Target, trehalose 6-phosphate phosphatase from Hyphomicrobiales: MRGVQKPPTLDLPAGQWALFLDIDGTLLEHASHPDAVFVSEELRGLLGNIEQRLGGALAFITGRSVSVADRLFHPLKLRVAGLYGLEHRLTPDGPVEVADAPADVAALADAIEAELGRNQVYIERKGPILAIHTRAAPHLLARATHLVEQALAQLPDGYRVILGNAGVELMPLEAAKGAAVRRFMTIPPFAGRRPVFLGDDAPDENGFEAINEAGGISIRIRPRGPTAAEYVLNDVSSAIGWLKANFETSPVP

Starting binder, a nanobody: QVQLQESGGGLEQPGGSLRLSCATSGVIDGILLLGWYRQAPGKQRELVATFIGDEDEYYADFVEGRFTISRDNAKNTVYLQMNGLRPEDTAVYYCHAFENDLSRQRVTEYWGQGTQVTVSS

Here is the predicted structure of the unmutated complex.
Amino acid sequence: MRGVQKPPTLDLPAGQWALFLDIDGTLLEHASHPDAVFVSEELRGLLGNIEQRLGGALAFITGRSVSVADRLFHPLKLRVAGLYGLEHRLTPDGPVEVADAPADVAALADAIEAELGRNQVYIERKGPILAIHTRAAPHLLARATHLVEQALAQLPDGYRVILGNAGVELMPLEAAKGAAVRRFMTIPPFAGRRPVFLGDDAPDENGFEAINEAGGISIRIRPRGPTAAEYVLNDVSSAIGWLKANFETSPVP
Amino acid sequence: QVQLQESGGGLEQPGGSLRLSCATSGVIDGILLLGWYRQAPGKQRELVATFIGDEDEYYADFVEGRFTISRDNAKNTVYLQMNGLRPEDTAVYYCHAFENDLSRQRVTEYWGQGTQVTVSS
Repeated sequence: MRGVQKPPTLDLPAGQWALFLDIDGTLLEHASHPDAVFVSEELRGLLGNIEQRLGGALAFITGRSVSVADRLFHPLKLRVAGLYGLEHRLTPDGPVEVADAPADVAALADAIEAELGRNQVYIERKGPILAIHTRAAPHLLARATHLVEQALAQLPDGYRVILGNAGVELMPLEAAKGAAVRRFMTIPPFAGRRPVFLGDDAPDENGFEAINEAGGISIRIRPRGPTAAEYVLNDVSSAIGWLKANFETSPVP
Repeated sequence: QVQLQESGGGLEQPGGSLRLSCATSGVIDGILLLGWYRQAPGKQRELVATFIGDEDEYYADFVEGRFTISRDNAKNTVYLQMNGLRPEDTAVYYCHAFENDLSRQRVTEYWGQGTQVTVSS
């Protein structure tokens, strides 16, 4: 098991690193509703500075859609893998590329919503991804998970269910943060660099595995239990501080 | 893969106390749902108390502040301290966990075998 030590101060020039960031729980504290988050001007400025110092080798790897990430960070537009990699924007001015999705899950979402009651949980429909947010009704998480598992049994192969800090998600296997990281690492300006990934939750574990295979630096925020990440930081504030120390004011040599 | 073993049940008087223990065969730090259900004769199994994630505890309304969930990550054990016991608390108490199985891309649910709590009337 990894993830018992603080990450090092990085000792390579900024141009030799590629940086991948989860958003929720990593750069922003989790909220009871996904729309209840706020991005400060200070955070926007930090990420813009880092992106410039890295020569563009900075991307979000997020469960949020590209459009939501853009809205949250407006006017900053970064390279993004949204919906766990089902959407990509490989350059800031480029198009959003959307993967072909498996079968729509809308009817399953409707059935689960009817069973749970709309006012009790928030059910987020993200194309082929279904997320049930239970922070406002934590006693419903087990029942919501059972309903999602039952729905999964009725779908063709190629889906997964994952529990996270905010609830439960049903998603295609192609929705994988590790695959998104690997894709960015095949293109400029990321290619040939040593990757760094910061994340906080179960969906990030796949990303940590990809980073570790590439000899990079994997960092889990708010450690709890086993993690594939090599390093840990205690909270969002610590993650921001580490980013400032290593990328906004990166050491020479 | 995870095995759950309850202990600490027994017979008590109204107003008495019991402490239930659930030993696990695996690391409990990081399990997203870890807690207790109960099932009284002729009733459906119902949630009593559970940890949710790394910081949250949930208690059913009927607990009314009488029970406290706790854990010892070094011993991989979760506890239910039951005070102010009532005859209505008579049930089999089950340890329960939900855990991601990332190799199977699914959630795995674990139940213990249960421990009987009986509160005399």

The site spans a helical stretch of the target from Pro138 to Leu152, a strand from Tyr159 to Gly164, and the loop around Arg224. The binder's CDR3 lies along the helix and strand, while CDR1 and CDR2 reach the loop. Numbering is sequential along each chain, with no antibody scheme.

Every structure and outcome here comes from computation, with no affinity measured. Each step substitutes binder residues in the reference, the best design so far.

## Step 1: G53M

Problem: What does G53M in CDR2 do?

Solution: Predicted binding is far weaker. Binder Gly53 only grazes target Arg224, and with methionine no reliable complex emerges. The turn may need glycine's flexibility or lack room for a side chain.

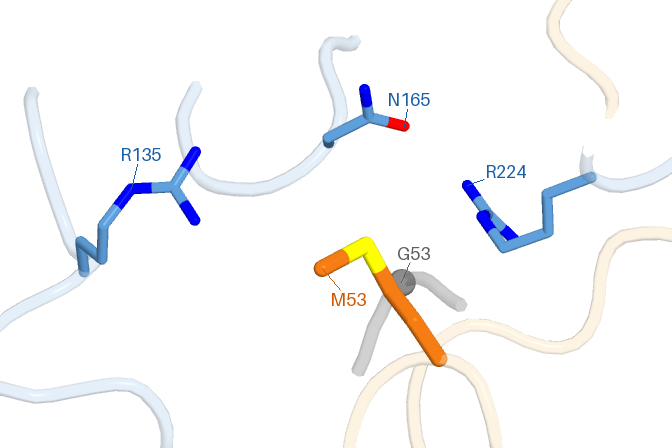
G53M near target Arg135, Asn165 and Arg224, with the old side chain gray, the new orange and target residues blue. In every panel, a dashed line is a polar contact in that particular model; the text counts only contacts that most of the models share.

## Step 2: I52V, R106K, V107F

Problem: How does I52V in CDR2 fare with R106K and V107F in CDR3?

Solution: The variant ranks far worse and cannot be placed dependably. Binder Val107 sits against target Thr145, Val161 and Leu163, where phenylalanine may be too bulky. The other substitutions alter contacts with target Pro138, Leu152 and Tyr159, so the cause is unresolved.

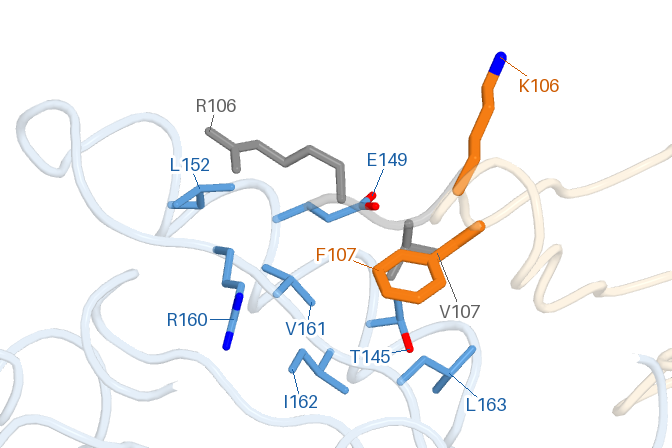
V107F and R106K near target Thr145, Leu152, Val161 and Leu163.

## Step 3: I52L, E99I, R106Q

Problem: What follows from I52L, E99I and R106Q?

Solution: Predicted affinity is lower. Binder Leu52 keeps target Pro138 and position 99 has little contact to lose, but Gln106 gives up target Leu152 and Tyr159. The binder moves, losing hydrogen bonds to target Arg160 and Leu163 too, which suggests a loosened CDR3.

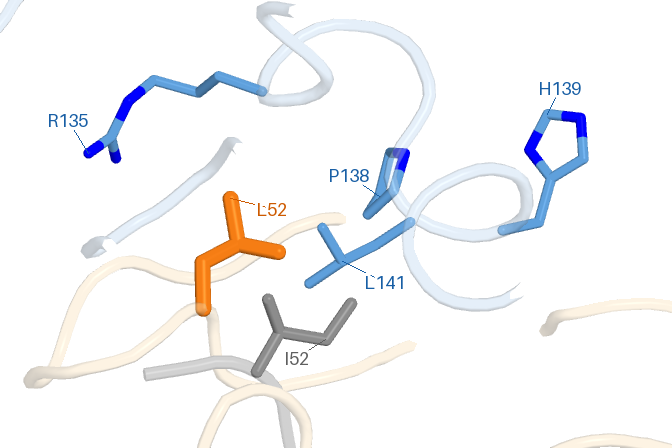
I52L near target Pro138 and His139.

## Step 4: L102I

Problem: What happens with L102I in CDR3?

Solution: The ranking is essentially unchanged, and the reference stays. Isoleucine drops leucine's contact with target Glu205, while binder Arg106 gains one with target Glu149. A greasy side chain against an acid probably contributes little.

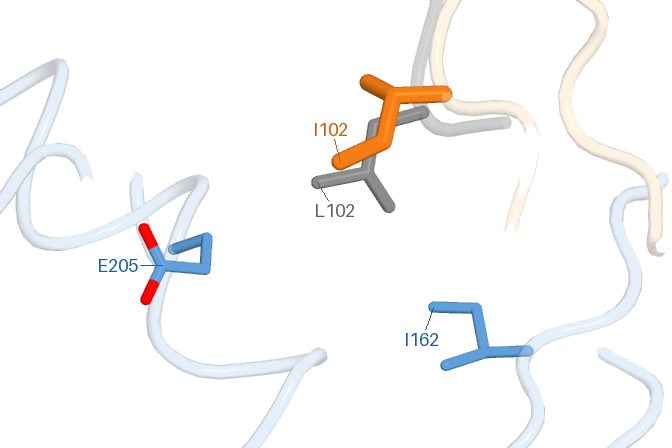
L102I near target Ile162 and Glu205.

## Step 5: D54N, F98R, R106Q

Problem: How do D54N, F98R and R106Q fare together?

Solution: Predicted binding is far weaker, with no trustworthy arrangement. Binder Phe98 covers target Ala142, Thr145, His146 and Leu163, a largely nonpolar patch that probably suits arginine poorly. The other two substitutions could share the blame.

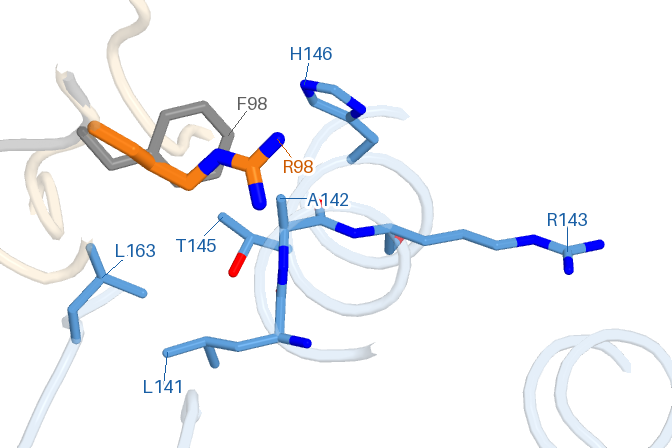
F98R, laid onto the earlier design's pose, near target Ala142, Thr145, His146 and Leu163.

## Step 6: D54A

Problem: What does D54A in CDR2 change?

Solution: Predicted affinity holds about level, leaving the reference in place. Alanine rests against target Arg224 as aspartate does, so the charge seems dispensable in this arrangement.

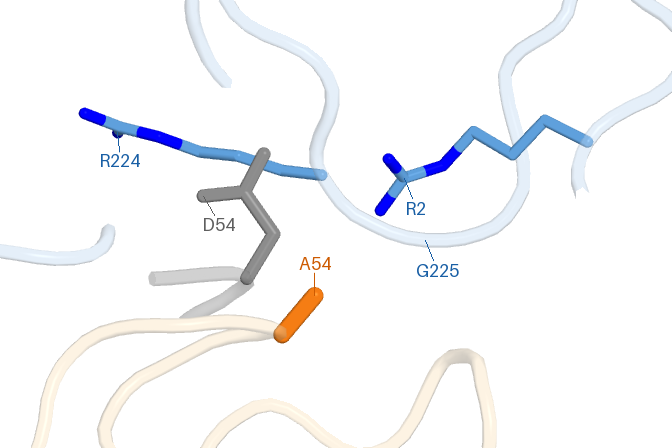
D54A near target Arg224 and Gly225, with the old binder laid onto the new pose.

## Step 7: D29S, L33I, Q105N

Problem: What comes of D29S and L33I in CDR1 with Q105N in CDR3?

Solution: The design ranks better and becomes the reference. As the binder resettles, position 33 trades target Leu141 and Ala142 for Leu163. Binder Asn105 keeps glutamine's hydrogen bonds to target Arg160 and Val161, while Ser29 releases target Arg224 and Gly225, and Arg106 loses its bond to target Tyr159. A better overall fit is plausible, but no substitution is isolated.

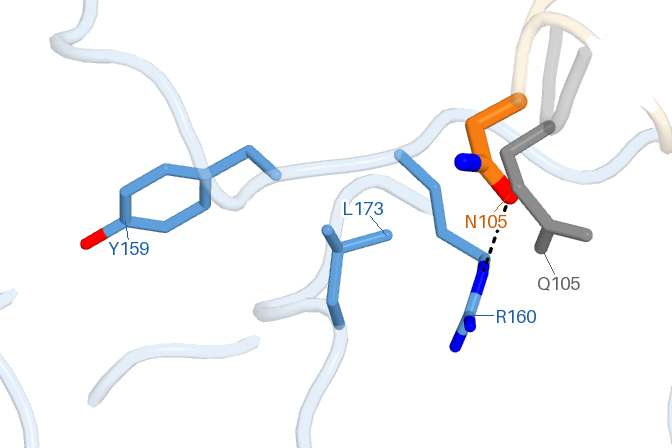
Q105N near target Tyr159, Arg160 and Leu173.

## Step 8: L32T, N100Y, V107A

Problem: How does the reference respond to L32T, N100Y and V107A?

Solution: Predicted affinity is far lower, and the binding mode is uncertain. Binder Leu32 has no lasting contact, but Asn100 hydrogen-bonds to the backbone of target Leu163. Tyrosine may not fit there, and alanine at 107 would fill less of the space beside the strand.

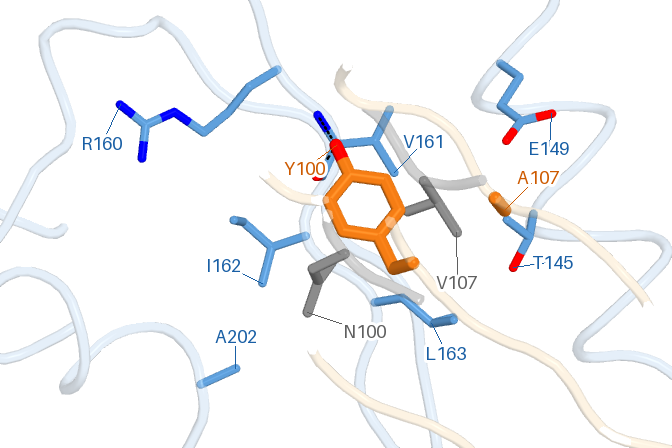
N100Y and V107A near target Thr145, Val161, Ile162 and Leu163.

## Step 9: I52T, Y58I, N100H

Problem: What is the effect of I52T, Y58I and N100H?

Solution: This combination ranks far worse and yields no reliable complex. It replaces binder Asn100 on the target strand, along with Ile52 and Tyr58, which together cover target Pro138 and His139. Either disturbance could matter.

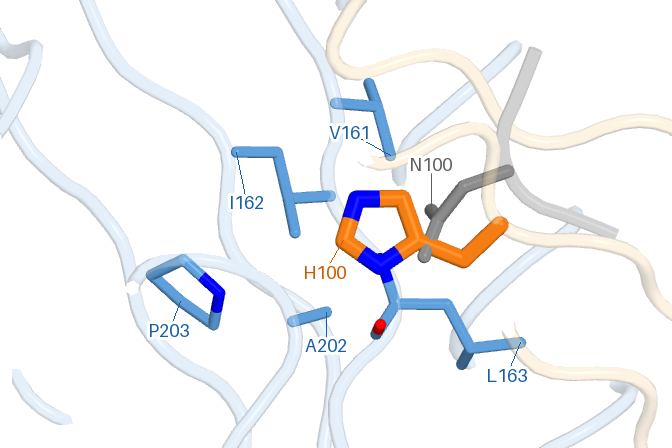
N100H, laid onto the earlier design's pose, near target Ile162 and Leu163.

## Step 10: L102I

Problem: What does L102I do in the present reference?

Solution: Predicted binding is stronger, and the substitution is carried forward. Neither side chain touches the target consistently, so local contacts do not explain the gain. Binder Asp56 acquires a salt bridge to target Arg135, perhaps an indirect effect.

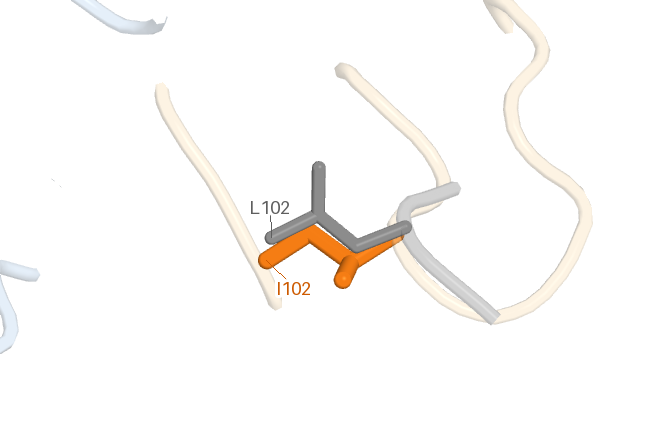
L102I, with no target residue close enough to draw.

## Step 11: I52N, N105G, E109R

Problem: What results from I52N, N105G and E109R?

Solution: Predicted affinity is far lower, with no dependable placement. Glycine removes the side chain that bonds to target Arg160, and arginine replaces the acid bonded to target His146. Binder position 52 also turns polar beside target Pro138, leaving several possible causes.

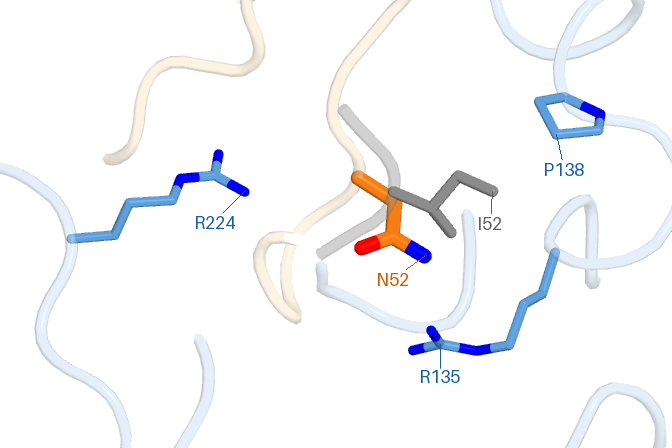
I52N, laid onto the earlier design's pose, near target Arg135 and Pro138.

## Step 12: Y58D

Problem: What does Y58D in CDR2 do?

Solution: It ranks far worse. Binder Tyr58 lies against target Pro138 and His139, whereas aspartate keeps only the proline, and the binder slides. A small acid probably cannot replace the ring's broad surface.

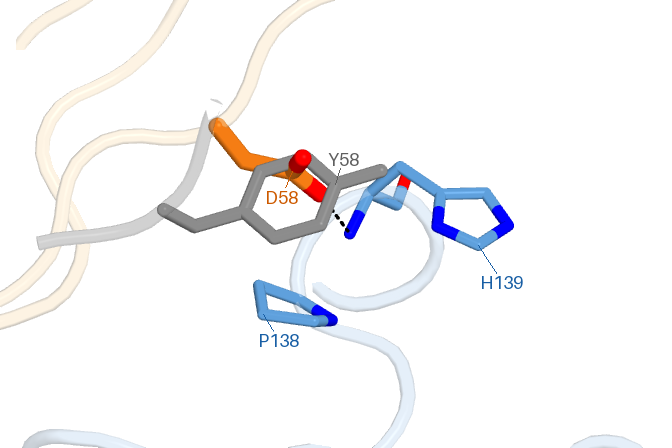
Y58D near target Pro138 and His139.

## Step 13: G30D, I52D, D56N

Problem: How does G30D in CDR1 fare with I52D and D56N in CDR2?

Solution: Predicted affinity is higher, making this the new reference. Where glycine has no lasting contact, binder Asp30 forms a salt bridge with target Arg220 and hydrogen bonds to the backbone of Arg224, Gly225 and Pro226, despite the like-charged target Glu205 nearby.

Binder position 52 leaves target Arg135 and Pro138 for Ala166. Binder Asn56 gives up the salt bridge to target Arg135, and Asp54 takes it over. Acids seem to suit this arginine-rich region, though the three substitutions share the credit.

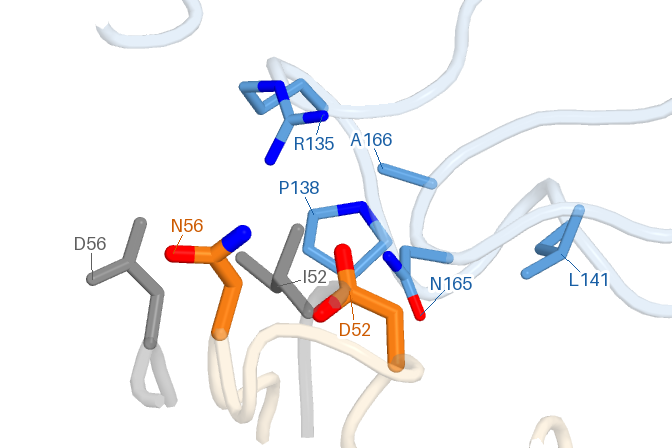
I52D and D56N near target Arg135, Pro138 and Ala166.

## Step 14: L34M, Y58D, E109S

Problem: What follows from L34M, Y58D and E109S?

Solution: Predicted binding is far weaker. Binder position 34 stays clear of the target, Asp58 only brushes target His139 and Leu140, and Ser109 loses the bond to target His146. The binder reorients and CDR2 loses its links to target Arg135, Asn165 and Ala166. Given step 12, Y58D probably contributes.

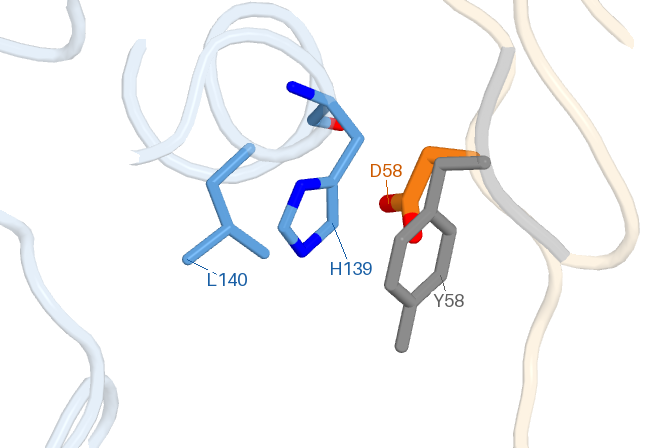
Y58D near target His139 and Leu140, with the old binder laid onto the new pose.

## Step 15: L32E, Y58D, V107A

Problem: What happens with L32E, Y58D and V107A?

Solution: The variant ranks worse. Binder Asp58 now hydrogen-bonds to target His139, and Glu32 skims target Asn165 and Arg224. Binder Ala107 keeps the backbone bond to target Glu149 but loses Thr145, Val161 and Leu163. New polar contacts apparently fail to repay the lost valine and tyrosine.

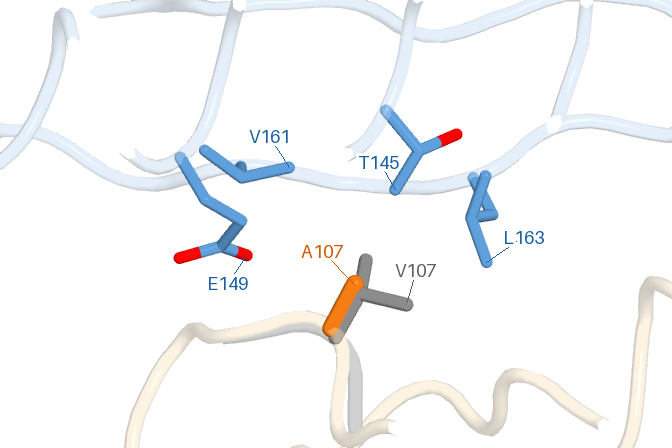
V107A near target Thr145, Glu149, Val161 and Leu163.

## Step 16: I33L, Y58L, N105R

Problem: How do I33L, Y58L and N105R fare?

Solution: Predicted affinity is far lower, and no convincing complex forms. Arginine at binder position 105 may repel target Arg160. The leucines also alter side chains that contact target Leu141, Leu163 and His139, so no one cause stands out.

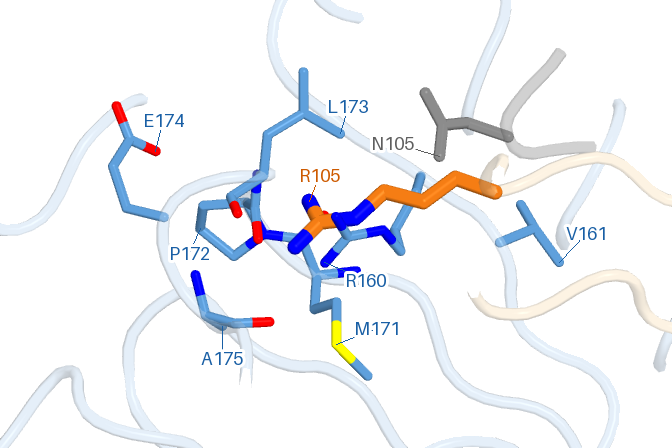
N105R, laid onto the earlier design's pose, near target Arg160, Val161 and Leu173.

## What this target wants

The best design comes from step 13 and carries D29S, G30D, L33I, I52D, D56N, L102I and Q105N. It ranks far better than the start, with a confidently predicted interface.

Final binder: QVQLQESGGGLEQPGGSLRLSCATSGVISDILILGWYRQAPGKQRELVATFDGDENEYYADFVEGRFTISRDNAKNTVYLQMNGLRPEDTAVYYCHAFENDISRNRVTEYWGQGTQVTVSS

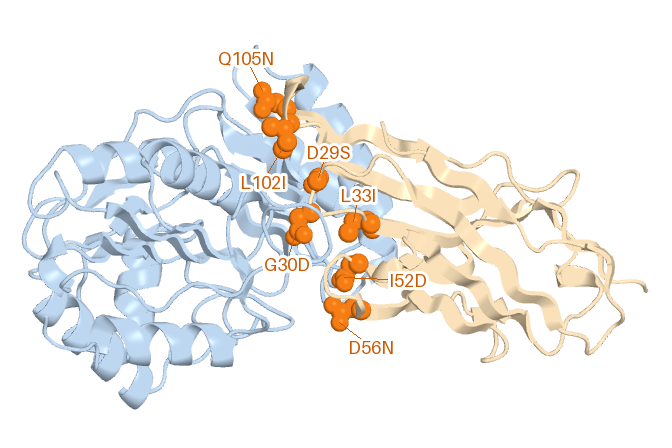
The final complex, with the target pale blue, the binder pale orange and side chains that differ from the start as orange spheres.

The predictions favor nonpolar side chains against the target's helix and strand: binder Ile33, Phe98 and Val107. Around them, they favor compact amides at binder positions 100 and 105, beside target Leu163 and Arg160, with Arg106 and Glu109 pairing with target Glu149 and His146. Binder Asp30 and Asp54 complement target Arg220 and Arg135. Most of this evidence comes from combined substitutions.

The clearest warnings come from single substitutions: keep glycine at binder position 53 rather than methionine, and tyrosine at 58, against target His139, rather than aspartate. More tentatively, the predictions disfavor resizing Val107, putting rings at 100, or placing arginine at 98, 105 or 109.